Nanobody design against a Spirochaetota DUF2007 protein

The target is a DUF2007 domain-containing protein from Spirochaetota, possibly just one domain of it, and the binder is a 124-residue nanobody. Every structure and effect on binding described here is a computed estimate, not a measurement.

Target: MKTIYSSAFQDDAVVLLSLLHSAGIEGAIMADKMHSMNPLFSFSSMGFDIIVPDEAEEDALALAKDYRERKIKNHP

Starting nanobody: QVQLVESGGGLVQPGGSLRLSCAASGFTSDTKTVAWFRQAPGKEREGVSWLRLDKDIPTYVDSVKDRFTISRHNANNTVYLQMNMLKPEDTAIYYCAAGFLKLPVVNSRFYSYWGQGTQVTVSS

Predicted starting complex, target first:
Amino acid sequence: MKTIYSSAFQDDAVVLLSLLHSAGIEGAIMADKMHSMNPLFSFSSMGFDIIVPDEAEEDALALAKDYRERKIKNHP
Amino acid sequence: QVQLVESGGGLVQPGGSLRLSCAASGFTSDTKTVAWFRQAPGKEREGVSWLRLDKDIPTYVDSVKDRFTISRHNANNTVYLQMNMLKPEDTAIYYCAAGFLKLPVVNSRFYSYWGQGTQVTVSS
């Protein structure tokens, strides 16, 4: 499993995950693991990470790049 | 930017053959796949065949497998779709598309460049 995207916002990660699934790429959102292991540091790991199978990493990165580029273009 | 131009469509009788061409002005390093899509009257656009450019790996939907062959000629930046044993249900506008994913995805959202389409009509 490889992390291919990180966001401070869950809704942002959910949108990209939906796009990955529509391309037939398996993926999951990993929330802050440090919160579940050490609650005192949960606020320092507020990232939402998207993980994919190793064999899908290259396409997932390309899709994530396209997703970011479309967001920037639409939010000048 | 990449410009794609399809050619080779036409009218053919059932059992006949056509070869479609997709001429590209040039692929960028971001182009990973060239695909053929088709759209029949009253139907949604559907994927037909894909060519993964880094290894020339073809993929086909089951309905055209063993009848259609996708290939390319690197010197001309041209991708071909050889269509044999044509059936009336193959009647459609055929589109060439260039995508940024290696996977043969069916969702047209993941194709950045599209040709204008070429009509294929299979009729008695």

Numbering is sequential along each chain and follows no antibody scheme. The target's site is mostly helical. One side comprises Leu19, Ser22 and Ala23, followed by loop residues Gly24 and Ile25. The other comprises Glu58, Asp59, Ala62, Leu63, Asp66 and Arg70, so small and hydrophobic side chains lie among charged ones. The starting nanobody meets this site mainly through CDR3. Each variant is made from the incumbent, the best design so far, and compared with it.

1. Against the incumbent, Leu101→Tyr + Leu103→Arg is predicted to give a poorer binder. Both positions are in CDR3. Tyr101 keeps leucine's packing on target Asp59 and Leu63 and adds Ala62, while Arg103 stays on target Ile25 and gains a hydrogen bond to the Gly24 backbone. However, binder Phe100 loses target Ala62 and Leu63, and binder Asp30 loses its salt bridge to target Lys65. The larger residues may gain contacts at their neighbour's expense.

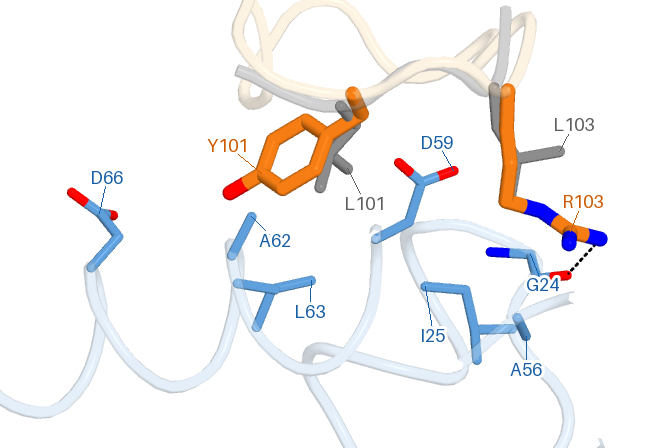
Leu101→Tyr + Leu103→Arg by target Gly24, Ile25, Asp59, Ala62 and Leu63, with old side chains gray, new ones orange and target residues blue. Each close-up shows one of several predicted models, with close polar atoms joined by dashes; the text goes by what most predictions agree on, which may be fewer bonds.

2. In terms of predicted binding, Phe100→Ile + Phe110→Tyr is a large step backward. In CDR3, Phe100 lies across target Ala62, Leu63 and Asp66, whereas isoleucine only grazes Ala62. Phe110 packs on target Ser22, Ala23 and Leu63, of which tyrosine keeps only Leu63. A short, branched side chain probably cannot cover the helix as the ring at 100 does.

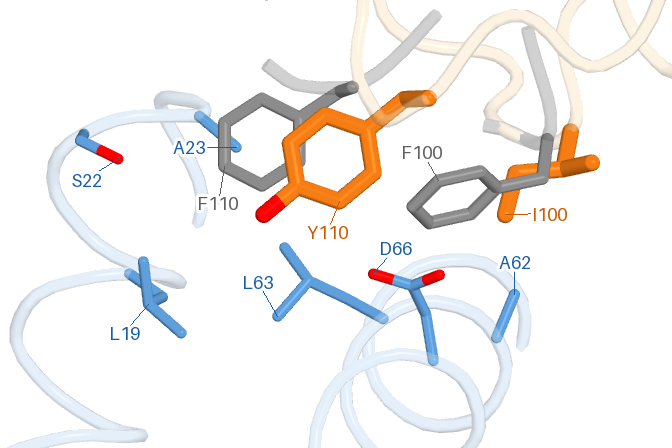
Phe100→Ile + Phe110→Tyr beside target Ser22, Ala23, Ala62, Leu63 and Asp66.

3. Modelled binding after Phe100→Asp + Asn107→Tyr is sharply reduced. The nanobody can no longer be placed reliably on the target. Aspartate would replace the ring's packing with a negative charge near target Asp66, a likely repulsion. Tyrosine also adds bulk where CDR3's Asn107 only brushes target Ser22.

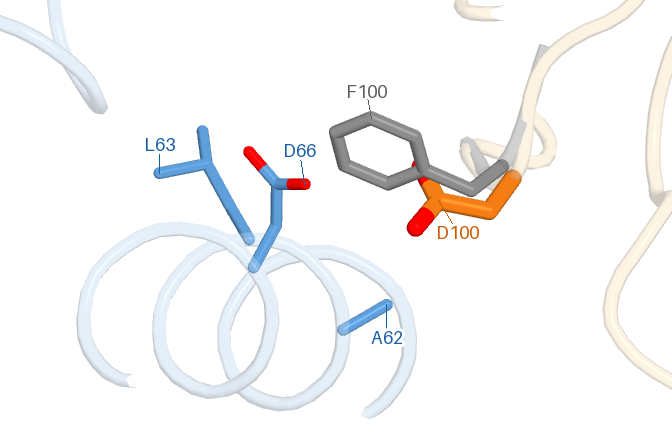
Phe100→Asp near target Ala62, Leu63 and Asp66, with the variant laid onto the earlier design's pose.

4. With Leu101→Tyr + Arg109→Phe, the predicted outcome is a steep decline. No dependable binding geometry emerges. In the incumbent, CDR3's Arg109 packs on target Leu19 and makes a backbone hydrogen bond to Arg70, despite their like charges. Phenylalanine would remove that repulsion, but any benefit is not enough in this pairing.

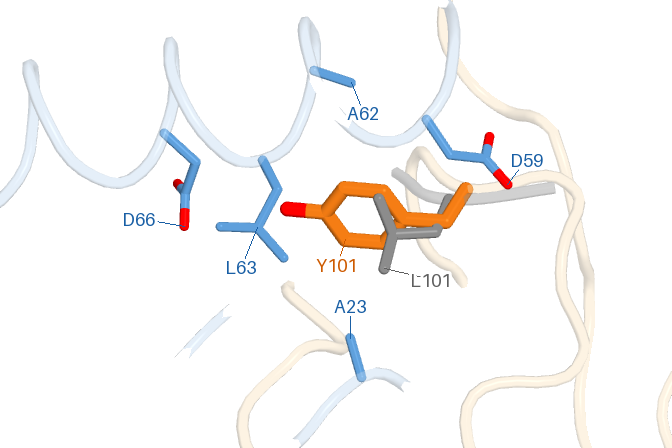
Leu101→Tyr beside target Asp59, Ala62 and Leu63.

5. Leu101→Arg + Lys102→Arg is predicted to give a far poorer binder than the incumbent. Its placement is uncertain. CDR3's Lys102 normally forms a salt bridge with target Glu58 and a backbone hydrogen bond to Asp59. Arginines might seem to suit these acids, but the one at 101 would also put a charge against hydrophobic target Leu63.

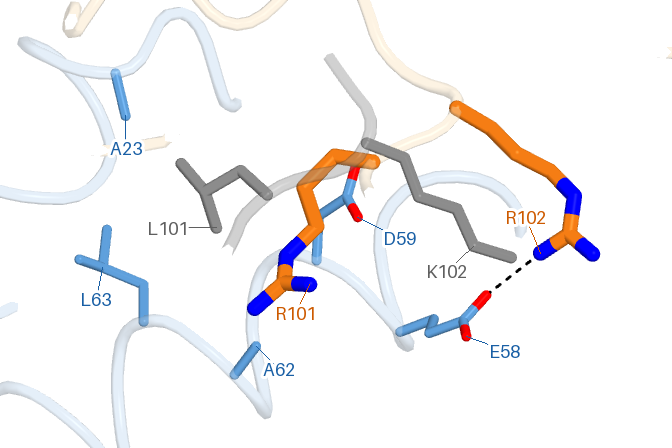
Leu101→Arg + Lys102→Arg near target Glu58, Asp59 and Leu63.

6. For predicted binding, Leu103→Ile + Arg109→Lys is neither a clear gain nor a loss. Isoleucine preserves the packing on target Ile25 and the backbone hydrogen bond to Asp59, and also packs on Asp59. Lysine gives up arginine's contacts with target Arg70 and only skims Leu19 and Ser22. Both conservative swaps appear tolerated, unless their effects cancel, and the incumbent stays.

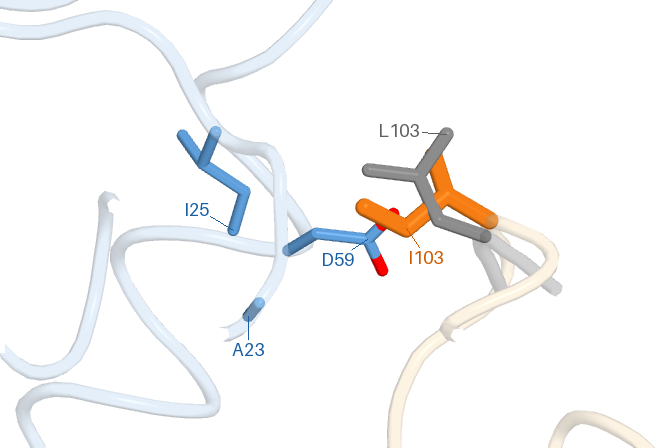
Leu103→Ile beside target Ala23, Ile25 and Asp59.

7. Expected binding after Leu101→Tyr + Phe110→Ser is greatly reduced. The model finds no convincing fit. Serine is too small to bridge target Ala23 and Leu63 as Phe110 does, so a lost hydrophobic anchor is a plausible cause, though the edit at 101 may contribute.

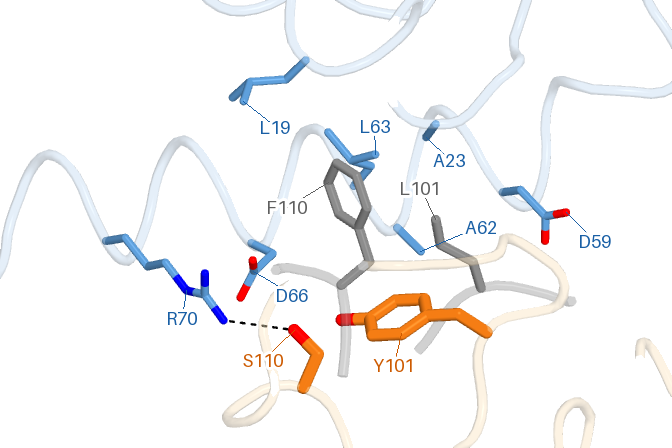
Leu101→Tyr + Phe110→Ser near target Leu19, Ala23, Asp59 and Leu63.

8. With Asn107→Pro + Phe110→Tyr, the predicted outcome is a decline. Tyr110 retains packing on target Ala23 and Leu63 and hydrogen-bonds to Ser22 and the Leu19 backbone. Pro107, like asparagine, hardly reaches target Ser22. These contacts do not explain the loss, though proline may constrain the loop unfavourably.

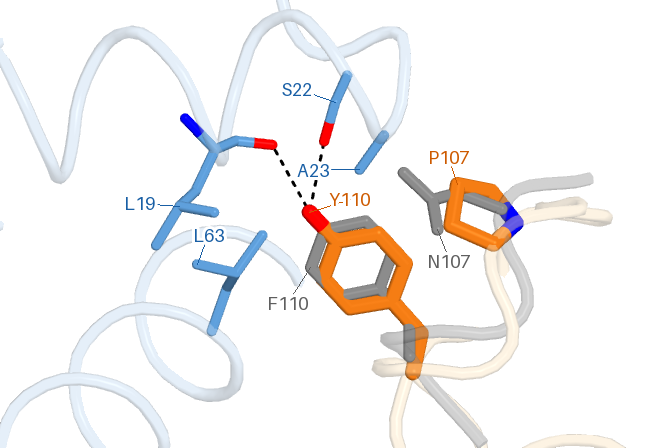
Asn107→Pro + Phe110→Tyr beside target Leu19, Ser22, Ala23 and Leu63.

9. Against the incumbent, Phe100→Ile + Leu101→Val is predicted to give a much poorer binder. The complex has no reliable arrangement. Both edits shrink side chains that rest on target Leu63. Together with variant 2, this suggests that hydrophobicity is not enough here without the right reach and shape.

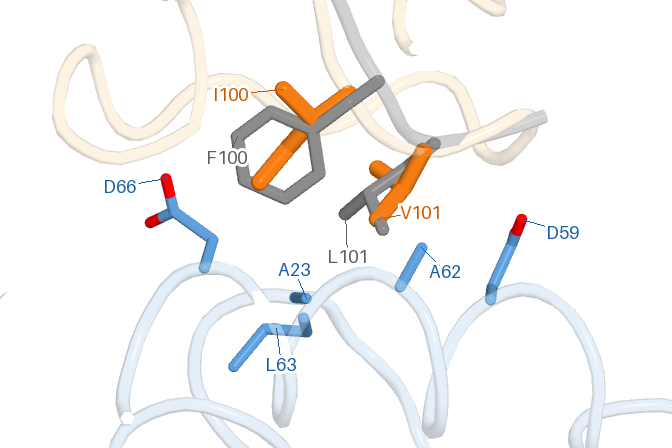
Phe100→Ile + Leu101→Val near target Asp59, Ala62, Leu63 and Asp66.

10. In terms of modelled binding, Leu101→Ile + Lys102→Val is a step backward. Ile101 keeps target Asp59 but loses Leu63. Val102 holds the backbone hydrogen bond to target Asp59 but cannot form the salt bridge to Glu58, which now has binder Asp54 close by. Lost packing and a poorer charge balance could both matter.

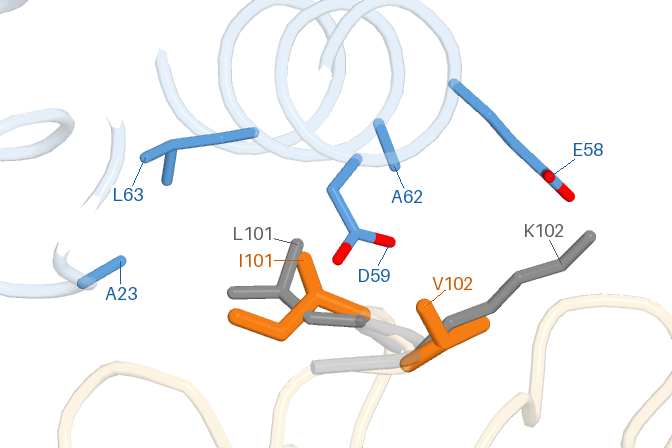
Leu101→Ile + Lys102→Val beside target Glu58, Asp59 and Leu63.

11. Predicted binding after Ile57→Arg + Val106→Lys is reduced. Neither position, in CDR2 and CDR3 respectively, touches the target consistently before or after. Binder Asp30 loses its salt bridge to target Lys65, and binder Arg109 leaves target Leu19, so the added positive charges presumably act indirectly.

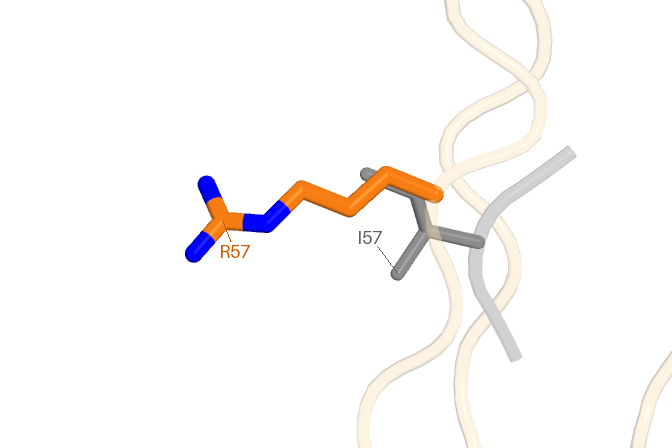
Ile57→Arg, with no target residue close enough to be drawn.

12. With Lys32→Asn + Lys102→Thr, the expected outcome is a severe decline. The nanobody has no settled position. Lys32 in CDR1 only brushes target Glu58, while Lys102 pairs with it directly. Removing both positive charges probably leaves that acid without a partner.

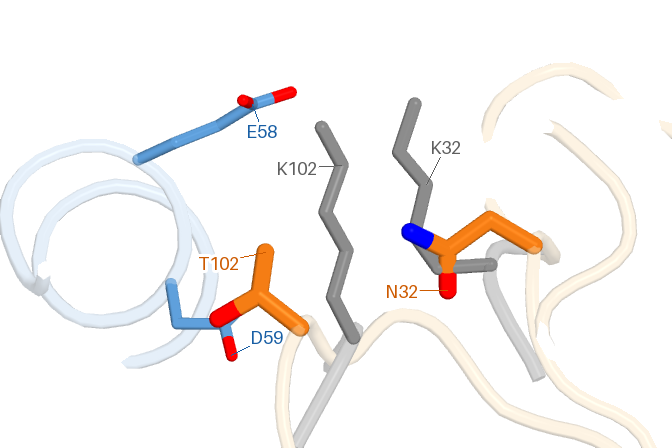
Lys32→Asn + Lys102→Thr near target Glu58 and Asp59, with the variant laid onto the earlier design's pose.

13. Leu101→Arg + Arg109→Gly is predicted to give a far poorer binder than the incumbent. There is no trustworthy complex to inspect. Arginine again brings charge to a position that packs on target Leu63, while glycine has no side chain to rest on target Leu19 and may loosen CDR3.

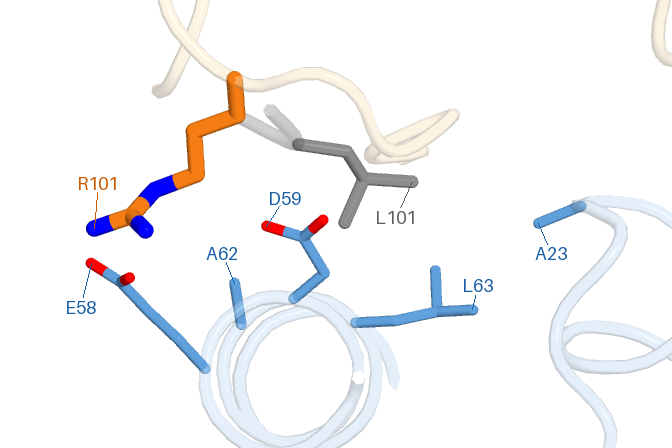
Leu101→Arg near target Glu58, Asp59, Ala62 and Leu63.

14. For predicted binding, Leu101→Tyr + Asn107→Gln is a major step backward. The docking is unresolved. Glutamine only modestly lengthens a side chain at the edge of target Ser22. Suspicion therefore falls on tyrosine's bulk between target Asp59 and Leu63, although that edit is not tested alone.

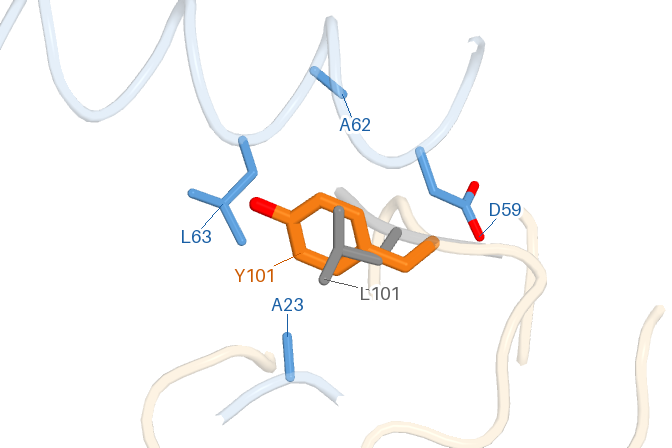
Leu101→Tyr beside target Ala23, Asp59, Ala62 and Leu63.

15. Computed binding after Ser108→Pro + Arg109→Glu is reduced. Glutamate could in principle pair with target Arg70, but it makes no lasting contact and forfeits arginine's packing on Leu19. CDR3 position 108 stays off the target. Binder Leu103 and Asn107 gain contacts while Asp30 loses its salt bridge, suggesting that the binder shifts.

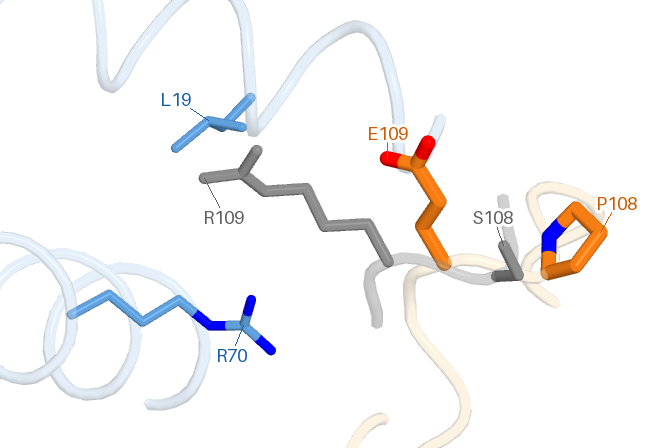
Ser108→Pro + Arg109→Glu near target Leu19 and Arg70.

16. With Lys55→Asp + Val105→Thr, the predicted outcome is an improvement. CDR3's Thr105 packs on target Ala23 as valine does, offering a hydroxyl in much the same shape. CDR2 position 55 has no regular target contact either way. Binder Asn107 gains a hydrogen bond to target Ser22 and binder Leu103 packs on target Asp59, while binder Arg109 and Phe110 lose packing on target Leu19 and Ser22 respectively. Neither edit can be credited alone, and both carry forward in the new incumbent.

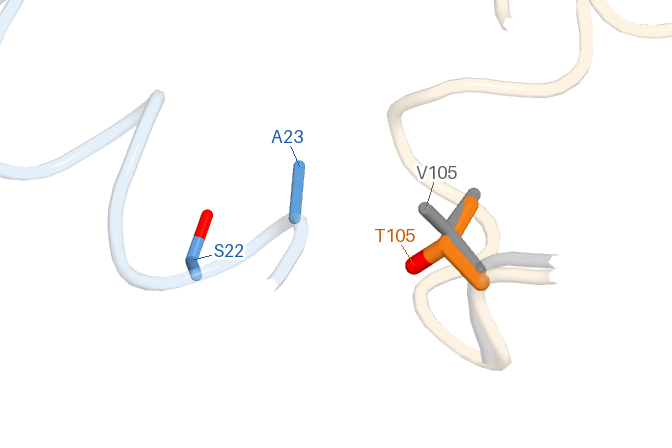
Val105→Thr beside target Ser22 and Ala23.

17. Against this incumbent, Phe100→Tyr + Phe110→Tyr is predicted to give a better binder. Tyr100 keeps the ring's packing on target Ala62, Leu63 and Asp66 and adds a hydrogen bond to Asp66. Tyr110 stays on target Ala23 and Leu63 and hydrogen-bonds to Ser22 and the Leu19 backbone. Binder Thr105 and Asn107 gain hydrogen bonds to the target backbone at Ala23 and Ser22 respectively. Binder Arg109 returns to target Leu19, giving up the incumbent's salt bridge to Asp66 and packing on Arg70. The hydroxyls appear to satisfy polar groups bordering the hydrophobic patch, though variants 2 and 8 show that Tyr110 does not guarantee a gain. Both edits carry forward.

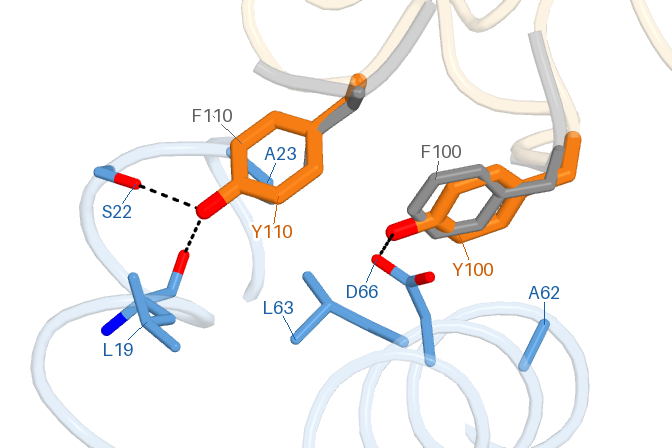
Phe100→Tyr + Phe110→Tyr beside target Leu19, Ser22, Ala23, Leu63 and Asp66.

18. In terms of predicted binding, Leu101→Tyr + Thr105→Met is a large step backward. The binder's position becomes uncertain. Methionine is longer than threonine and lacks its hydroxyl for bonding to the target Ala23 backbone, while tyrosine may again crowd the space by target Leu63.

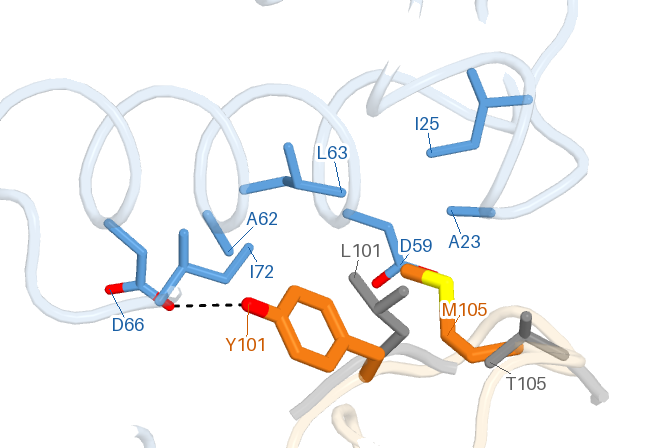
Leu101→Tyr + Thr105→Met near target Ala23, Ile25, Asp59 and Leu63.

The best design overall is variant 17, carrying Lys55→Asp + Phe100→Tyr + Val105→Thr + Phe110→Tyr. It is predicted to bind better than the starting nanobody, and its interface is modelled with confidence.

Final nanobody: QVQLVESGGGLVQPGGSLRLSCAASGFTSDTKTVAWFRQAPGKEREGVSWLRLDDDIPTYVDSVKDRFTISRHNANNTVYLQMNMLKPEDTAIYYCAAGYLKLPTVNSRYYSYWGQGTQVTVSS

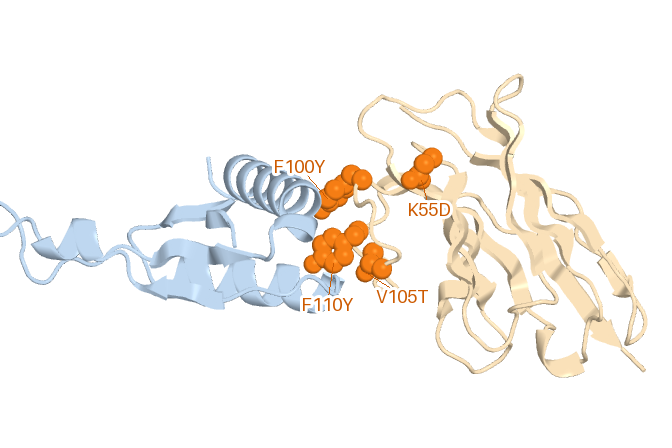
The whole final complex, with the target pale blue, the binder pale orange and side chains that differ from the start as orange spheres.

The predictions favor a CDR3 that covers target Leu63 and Ala23 and hydrogen-bonds around them. Binder positions 100 and 110 suit aromatic rings, best of all the tyrosine pair reaching target Asp66 and Ser22. Position 101 favors leucine against target Asp59 and Leu63, and 102 favors lysine against Glu58. Position 103 takes leucine or isoleucine on target Ile25, with the backbone at 102 and 103 bonding to Asp59. Small polar Thr105 and Asn107 suit target Ala23 and Ser22, and 109 accepts arginine or lysine near Leu19.

The predictions disfavor variants that lose the ring at 100 or 110, replace Leu101, Lys102 or Asn107, lengthen 105, remove the positive charge at 109, or introduce proline at 107 or 108. Because every edit comes paired with another, these preferences are inferred from combinations.